Scientist: The target is the bacterial pilus assembly protein PilZ: MEKRGKKRVLKRLSVRFGTQKPDHTAFTHDLSSTGIFLKTTTVFSPNTRLQIELTLPDDKVIHVRGIVMWAKRIPPAFNRVIQKHGMGIHLLDIPDEYKRLIERLHL

The starting design is an 80-residue minibinder: MEFDPNSPENLRNQRDYAVMEEHERAAKAIEELKKSDPKEFRRRRKSIFRTVRIKYKIYKSLGVRDIDEYYLGFKILLSQ

Backbone model:
Amino acid sequence: MEKRGKKRVLKRLSVRFGTQKPDHTAFTHDLSSTGIFLKTTTVFSPNTRLQIELTLPDDKVIHVRGIVMWAKRIPPAFNRVIQKHGMGIHLLDIPDEYKRLIERLHL
Amino acid sequence: MEFDPNSPENLRNQRDYAVMEEHERAAKAIEELKKSDPKEFRRRRKSIFRTVRIKYKIYKSLGVRDIDEYYLGFKILLSQ
């Protein structure tokens, strides 16, 4: 049984995102019922609102808004050591198509 | 559930982002010193590392995200 935390599943989906226009591209690393982790060097500060176009496995594109919860970017001077960059995003007004995907992934 | 930018979790996330930006600036400054004045870098290396270690201990005790990764990166950057 689920407790307080949300389950996350590794799933790579194509994403376009931005603060006004979704002009940046990335892929998800994992999903939950209410959030995604985007792998990207293009990060924004916490509380930033994002417009997101998510391409689902059936190639349908959905539009969803999100809020940056946390961001990680490794200093360029460290580039040879660690290469994890990205943002944890909380989704708003989650479309039914996303909910059905999450159900299919047993989340 | 209503988003609250002032929740304890969100305040920690904002703090962690600020620390990330601080680390980016520090790493850039060290890299620039190594390139522009290698003699000065060698003279100051121990002092710089001491500062990095003190900050690491403070941020580690506060639970700052990813602080072990940043510390490793600085150790390597300063050892070159």
């Amino acid at each position: 049984m689920e407790k307080r935390g949300k389950k996350r599943v590794l799933k790579r989906l194509s994403v376009r995102f931005g603060t006004q226009k979704p002009d940046h591209t990335a892929f998800t690393h994992d999903l939950s019922s209410t959030g995604i982790f985007l792998k990207t060097t293009t990060v924004f500060s916490p509380n930033t609102r994002l417009q997101i176009e998510l391409t689902l496995p059936d190639d349908k594109v959905i539009h969803v808004r999100g809020i940056v919860m946390w961001a990680k970017r490794i200093p360029p001077a460290f580039n040879r050591v660690i290469q994890k960059h990205g943002m944890g995003i909380h989704l708003l007004d989650i479309p039914d198509e996303y909910k059905r995907l999450i159900e299919r992934l047993h989340l | 559930m209503e988003f609250d930018p002032n929740s304890p979790e969100n305040l920690r996330n904002q703090r962690d982002y600020a620390v990330m930006e601080e680390h980016e600036r520090a790493a850039k400054a060290i890299e620039e010193l190594k390139k522009s004045d290698p003699k000065e870098f060698r003279r100051r290396r121990k002092s710089i590392f001491r500062t990095v270690r003190i900050k690491y201990k403070i941020y580690k005790s506060l639970g700052v995200r990813d602080i072990d990764e940043y510390y490793l990166g600085f150790k390597i950057l300063l050892s070159q």

Where do they meet?

Colleague: The binder covers target residues Phe44 to Asn47, a strand carrying Ile67, Met69, Trp70 and Lys72, and the loop and short helix from Arg73 to Phe78. Its first helix runs along this site, supported by loop residues and its third helix. All structures and outcomes here are computed predictions, plausible but not verified by measurement.

Scientist: What do the binder substitutions Phe3Tyr, Asn13Tyr, His23Asn and Leu72Arg do in the first round?

Colleague: Loop residue Phe3 rests on the target's Asn47, Ile67 and Met69. In helix 1, Asn13 meets target Pro46 and hydrogen-bonds to the Met69 backbone; the other two make little contact. Predicted affinity increases, and this becomes the working design. Tyr3 hydrogen-bonds to target Asn47, while Tyr13 covers Met69 and Trp70. Tyrosine plausibly suits this hydrophobic patch with a polar rim, though no substitution is isolated.

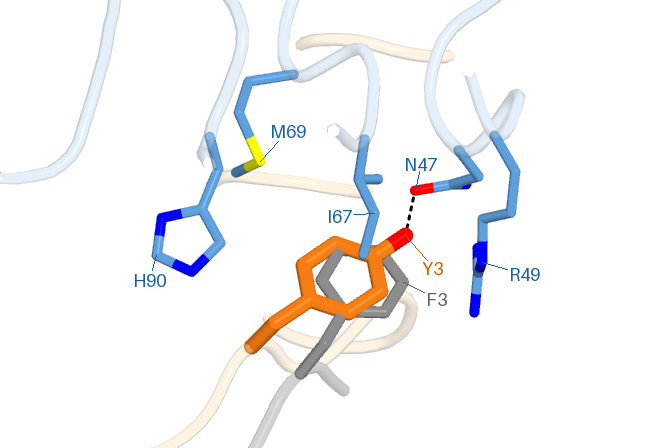
Phe3Tyr near target Asn47, Ile67 and Met69, with the old side chain gray, the new one orange and target residues blue. Only one of the repeated predictions is pictured each time, with dashes for its possible hydrogen bonds; the text counts only contacts that most of the models share.

Scientist: And Met1Arg, Asn10Tyr, Glu69Tyr and Phe74Tyr?

Colleague: Met1 has no steady partner, and Asn10 hydrogen-bonds to target Asn47. In helix 3, Glu69 forms a salt bridge with target Lys72, and Phe74 meets Phe78. The modelled interface deteriorates. Tyr10 adds packing, but Tyr69 turns toward target Phe78 and Arg80, and losing the salt bridge may outweigh those gains.

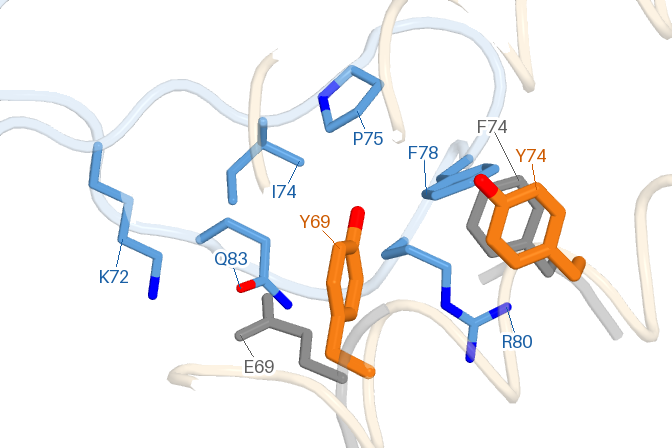
Glu69Tyr and Phe74Tyr near target Lys72, Phe78 and Arg80.

Scientist: What about Tyr3Glu with Glu24Tyr?

Colleague: Tyr3 holds target Asn47, Ile67 and Met69, while Glu24 in helix 1 pairs with target Arg73. Predicted binding is much weaker. Glu3 leaves the patch, and Tyr24 lies against Arg73 without complementing its charge. Either loss could be responsible.

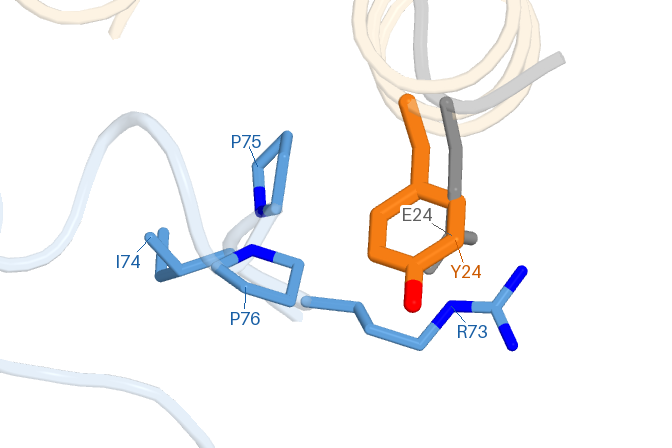
Glu24Tyr beside target Arg73 to Pro76.

Scientist: How do Tyr17Phe, Glu24Met, Lys28Ile and Phe74Lys fare?

Colleague: Tyr17 in helix 1 sits on target Phe44, Ser45, Pro46 and Ala71. Glu24 and Phe74 meet target Arg73 and Phe78; Lys28 is free. Predicted affinity decreases sharply, and the binder cannot be placed reliably. Removing a salt bridge and aromatic packing together may be the cause.

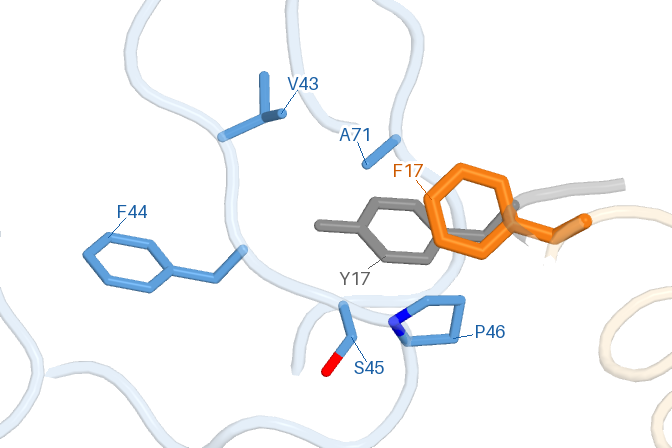
Tyr17Phe, overlaid on the earlier design's pose, near target Phe44, Pro46 and Ala71.

Scientist: Suppose Tyr17Phe comes with Asn10Lys, Gly73Asp and Phe74His.

Colleague: Tyr17 has those same partners, Asn10 bonds to target Asn47, and Gly73 grazes target Phe78 beside binder Phe74. The modelled interface deteriorates badly. Phe17 keeps its packing and Asp73 gains a salt bridge with target Arg80, but Lys10 loses the hydrogen bond. Histidine may also be too polar a partner for Phe78.

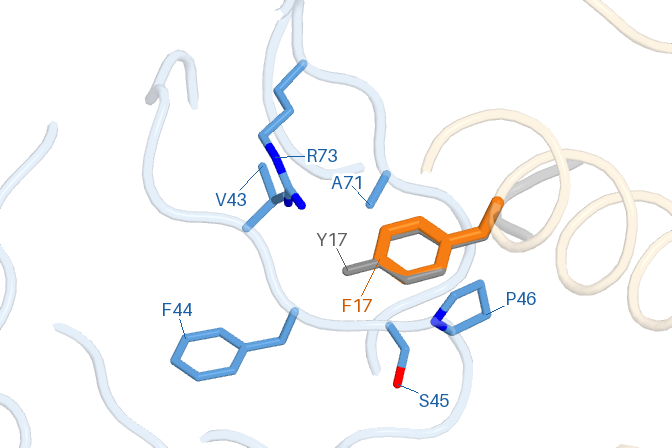
Tyr17Phe among target Phe44, Ser45, Pro46 and Ala71.

Scientist: What happens with Glu31Gln and Ile67Ala?

Colleague: Glu31 in helix 1 touches target Ala77, and Ile67 has no lasting contact. Predicted binding is stronger, so both substitutions join the working design. Gln31 still touches Ala77, and Ala67 stays off the target. A neutral amide might suit that nonpolar neighbour better, but the contacts do not explain the gain.

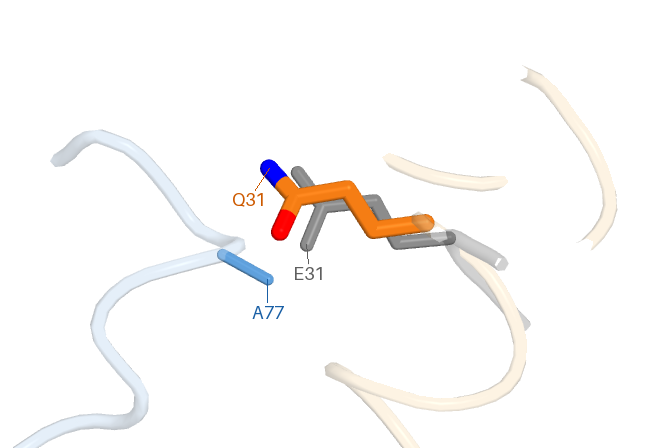
Glu31Gln beside target Ala77.

Scientist: And Tyr3His with Tyr70Ile?

Colleague: Tyr3 engages target Asn47, Ile67 and Met69, while Tyr70 in helix 3 leans on target Pro75. Predicted affinity decreases. His3 retains its predecessor's contacts, but Ile70 leaves Pro75. Aromatic rings pack well against proline, making the change at binder position 70 the likelier cause.

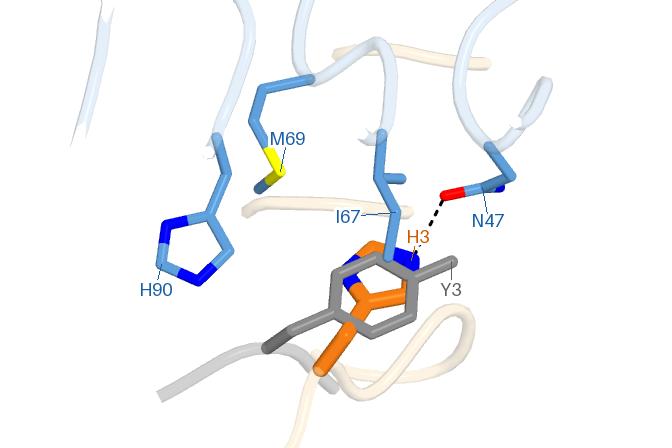
Tyr3His near target Asn47, Ile67 and Met69.

Scientist: What follows from Tyr13Lys and Leu77Tyr?

Colleague: Tyr13 spans target Pro46, Met69 and Trp70; Leu77 in helix 3 only brushes target Ala77 and Phe78. The pair makes predicted binding far weaker. Tyr77 packs more closely, but Lys13 hardly reaches its patch, suggesting that a flexible, charged chain cannot replace the ring.

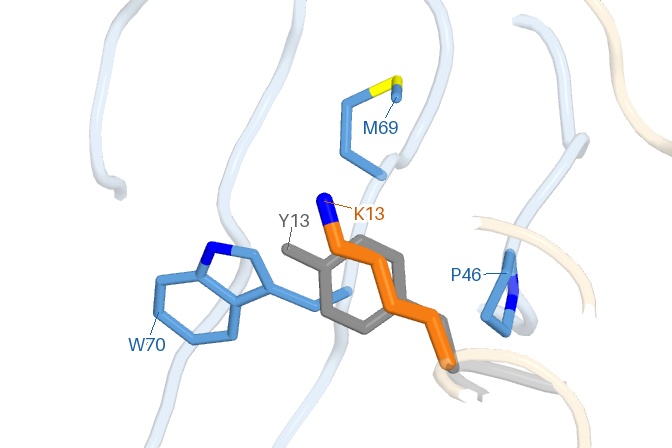
Tyr13Lys near target Pro46, Met69 and Trp70.

Scientist: How about Met1Tyr, Asn10Gln, Tyr13Arg and Met20Glu?

Colleague: Met1 grazes target His90, Asn10 bonds to Asn47, and Tyr13 covers its patch. Met20 in helix 1 lies along target Lys72 and Arg73. Here the modelled interface deteriorates. Gln10 and Glu20 gain hydrogen bonds to the target backbone, but Arg13 keeps only Trp70. The new bonds may partly offset the lost packing.

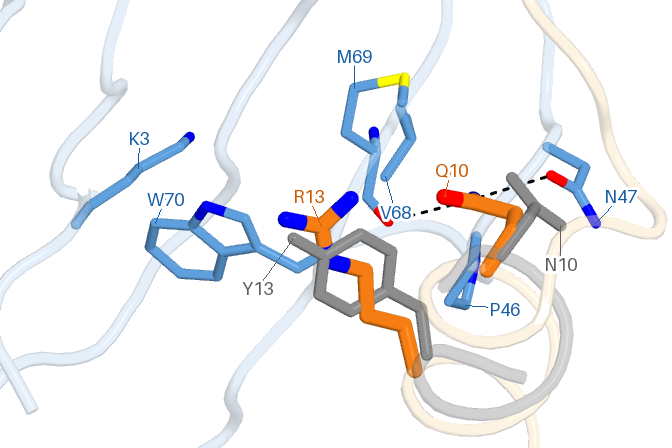
Tyr13Arg and Asn10Gln near target Asn47, Met69 and Trp70.

Scientist: What of Tyr13Leu, Met20Ser, Ala27Met and Gly73Leu?

Colleague: Tyr13 and Met20 cover the target's Met69 and Lys72 regions, while Ala27 and Gly73 sit by target Phe78. Predicted affinity decreases greatly, with no dependable bound arrangement. Shrinking two packing residues while enlarging two small ones could spoil the fit.

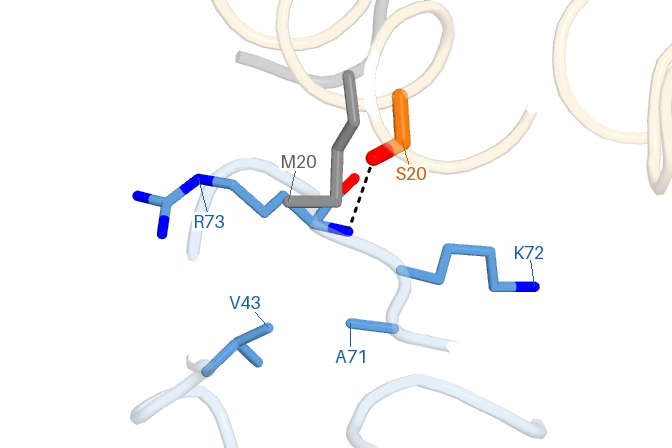
Met20Ser near target Ala71, Lys72 and Arg73.

Scientist: And Met20His with Asp66Tyr?

Colleague: Both original residues contact target Lys72, with loop residue Asp66 supplying a salt bridge. Predicted binding is much weaker, and the binder's placement is uncertain. The lysine probably favors what they offered: a flexible nonpolar neighbour for its stem and an acid for its tip.

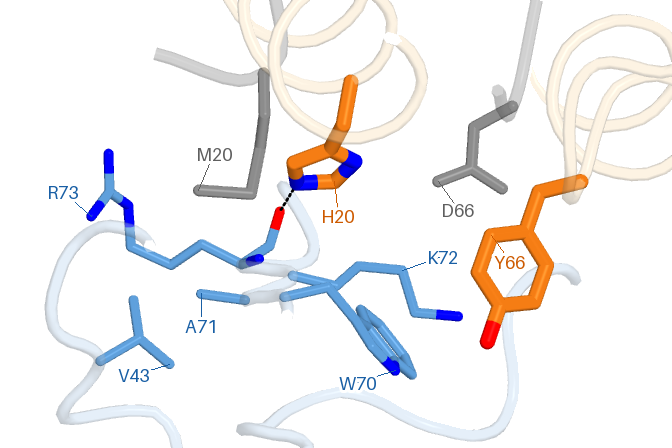
Met20His and Asp66Tyr around target Lys72 and Arg73.

Scientist: What does a round with Met1Tyr and Tyr13Ile give?

Colleague: Met1 scarcely reaches target His90, whereas Tyr13 covers Pro46, Met69 and Trp70. The modelled interface deteriorates markedly. Tyr1 settles on target Met69 and His90, but Ile13 loses Met69, and binder Asn10 loses its hydrogen bond. Isoleucine seems too short to span the patch.

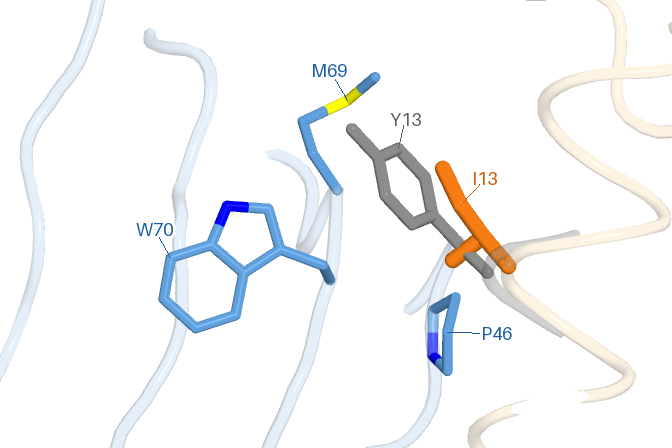
Tyr13Ile beside target Pro46, Met69 and Trp70.

Scientist: How do Pro5Tyr, Tyr13Leu, Met20Ala and Lys28Ala compare?

Colleague: Pro5 and Lys28 only skim target Asn47 and Ala77, while Tyr13 and Met20 pack along the target strand. There is a large decrease in predicted affinity. No reliable pose emerges, so reduced packing at binder positions 13 and 20 is only a plausible explanation.

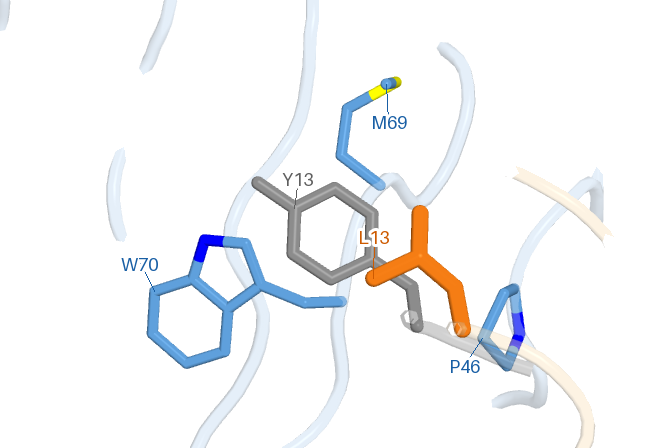
Tyr13Leu near target Pro46, Met69 and Trp70.

Scientist: And Asn10Ser, Tyr13Ser, Asp66Ala and Gly73Arg?

Colleague: The first three engage the target's Asn47, Met69 patch and Lys72, respectively; Gly73 grazes Phe78. Predicted binding is far weaker, without a trustworthy pose. The shorter side chains probably give up hydrogen bonding, packing and charge pairing at once.

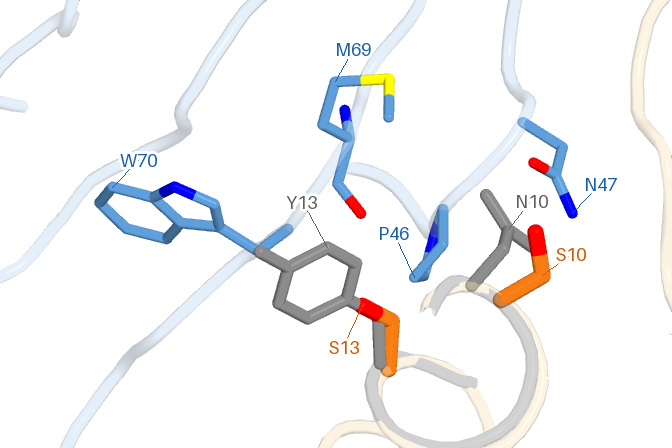
Tyr13Ser and Asn10Ser, overlaid on the earlier design's pose, near target Asn47, Met69 and Trp70.

Scientist: What about Met20Gly, Asn23Leu, Ala27Leu and Ile58Lys?

Colleague: Met20 meets target Lys72 and Arg73, Asn23 brushes Pro75, and Ala27 touches Phe78. Ile58 in helix 2 is off the interface. Predicted affinity decreases steeply. Leu27 reaches target Pro75, but the others make no steady contact. Glycine removes the methionine's packing and may also loosen helix 1.

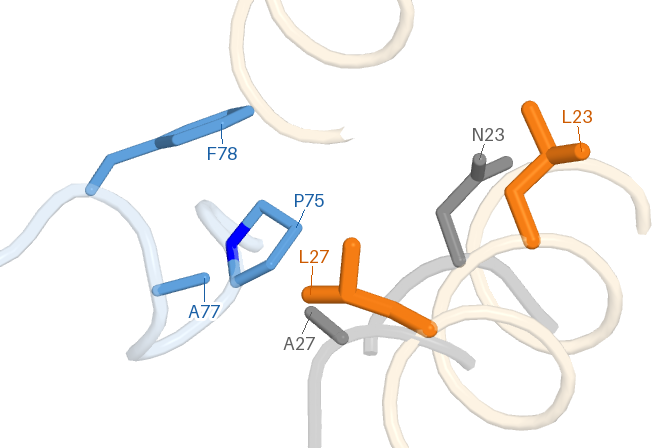
Ala27Leu and Asn23Leu near target Pro75, Ala77 and Phe78.

Scientist: What if Tyr13Asn restores the starting residue, alongside Glu22Gly?

Colleague: Tyr13 rests on target Pro46, Met69 and Trp70; Glu22 has no steady partner. The modelled interface deteriorates. Asn13 touches Met69 and Trp70 and regains its backbone hydrogen bond, but loses Pro46, and binder Asn10 releases target Asn47. This supports a preference for tyrosine, although a glycine in the helix could contribute.

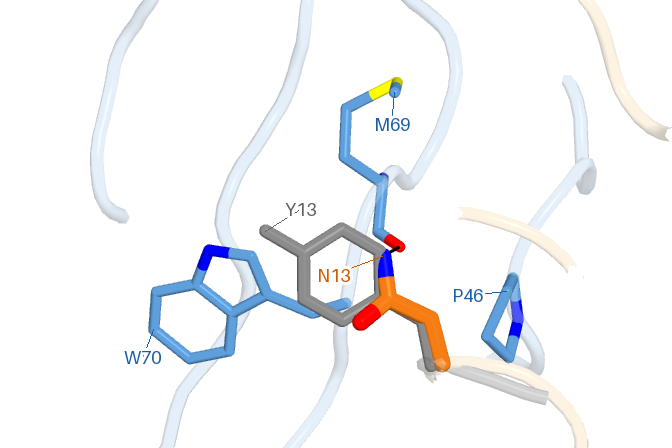
Tyr13Asn beside target Pro46, Met69 and Trp70.

Scientist: How do Met20Tyr, Glu24Ile, Ala27Gly and Arg65His turn out?

Colleague: The first three line the target from Lys72 to Phe78, and loop residue Arg65 hydrogen-bonds to the target's Ala71 backbone. Predicted binding becomes much weaker, and no pose is dependable. Losing the acid opposite target Arg73 is one of several possible causes.

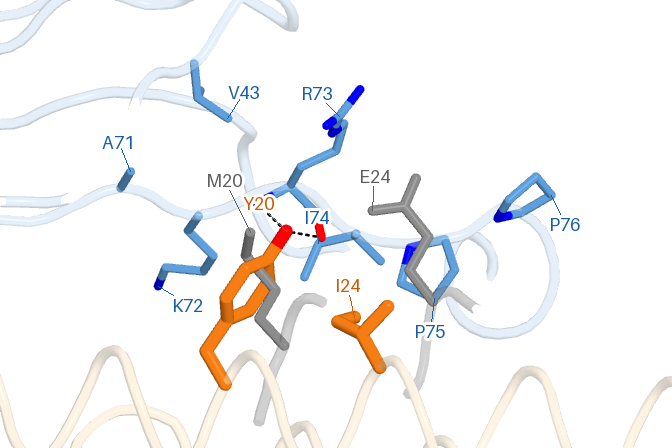
Met20Tyr and Glu24Ile near target Lys72, Arg73 and Pro76.

Scientist: And Met20Phe with Tyr70Arg?

Colleague: Met20 spans target Lys72 and Arg73, and Tyr70 covers Pro75. The modelled interface deteriorates severely. Phe20 keeps only Lys72, Arg70 trades the proline for a hydrogen bond to the Arg73 backbone, and binder Arg65 loses its bond to target Ala71. Extra positive charge may also be unwelcome beside this basic stretch.

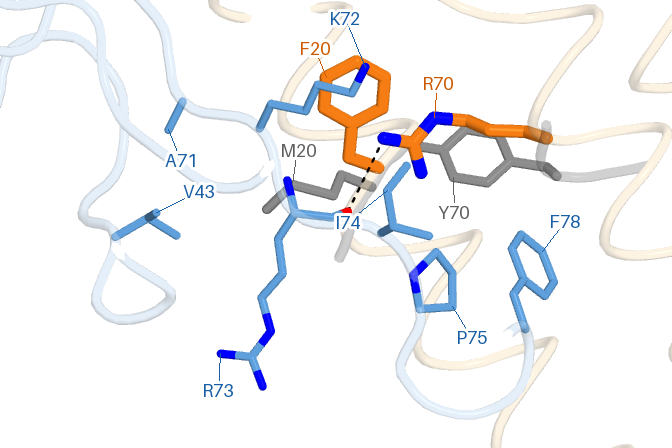
Met20Phe and Tyr70Arg near target Lys72, Arg73 and Pro75.

Scientist: What comes of Pro5Ile, Asn23Gln, Lys28Val and Tyr70Phe?

Colleague: Tyr70 rests on target Pro75; the others lightly touch target Asn47, Pro75 and Ala77. Predicted affinity decreases substantially. Gln23 and Val28 lose those faint contacts, yet Ile5 packs against Asn47, and Phe70 keeps Pro75 and adds target Phe78. The contacts do not account for so large a drop.

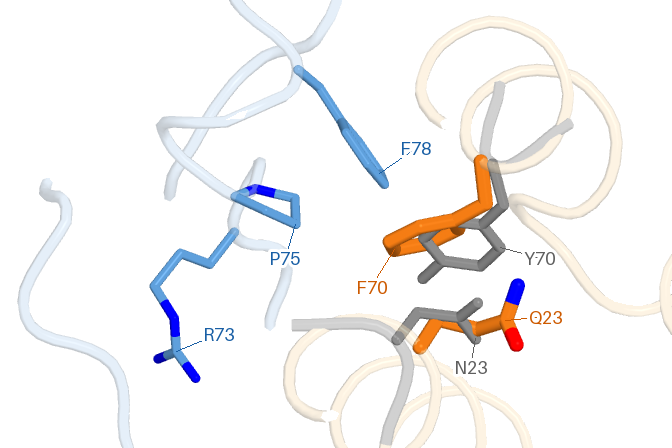
Tyr70Phe and Asn23Gln near target Arg73, Pro75 and Phe78.

Scientist: Which design is best overall?

Colleague: The working design from round six, carrying Phe3Tyr, Asn13Tyr, His23Asn, Glu31Gln, Ile67Ala and Leu72Arg. Its predicted binding is far stronger than the starting design's, and its interface is modelled with confidence. Its sequence is: MEYDPNSPENLRYQRDYAVMEENERAAKAIQELKKSDPKEFRRRRKSIFRTVRIKYKIYKSLGVRDADEYYRGFKILLSQ

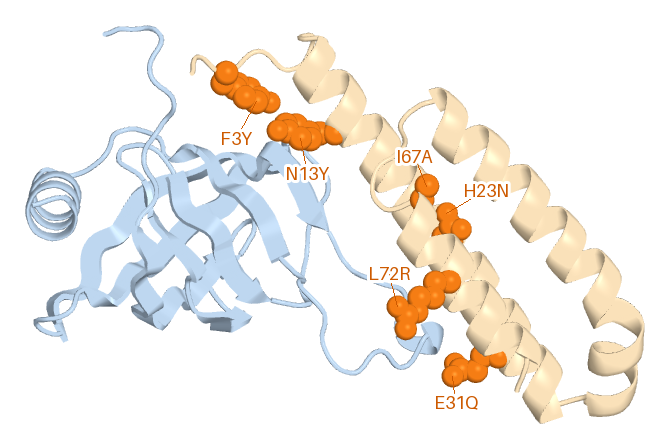
The final complex, with the target pale blue, the binder pale orange and side chains that differ from the start as orange spheres.

Scientist: So what does this target want from a binder?

Colleague: The predictions favor tyrosines at binder positions 3 and 13 over the hydrophobic patch around target Met69, with Tyr3 and Asn10 hydrogen-bonding to target Asn47, and Tyr17 against target Phe44 to Pro46. Opposite the target's Lys72 and Arg73, they favor a flexible Met20, the acids Glu24 and Asp66, and Arg65 reaching the neighbouring backbone. Against target Pro75 to Phe78, they favor aromatic Tyr70 and Phe74, a small Ala27 and perhaps a neutral Gln31.

Because the substitutions come in groups, each preference is an inference, with the most repeated support for Tyr13 and Met20. The predictions argue against replacing either, removing the acids that face the basic stretch, or putting glycine into helix 1, even when new contacts appear elsewhere.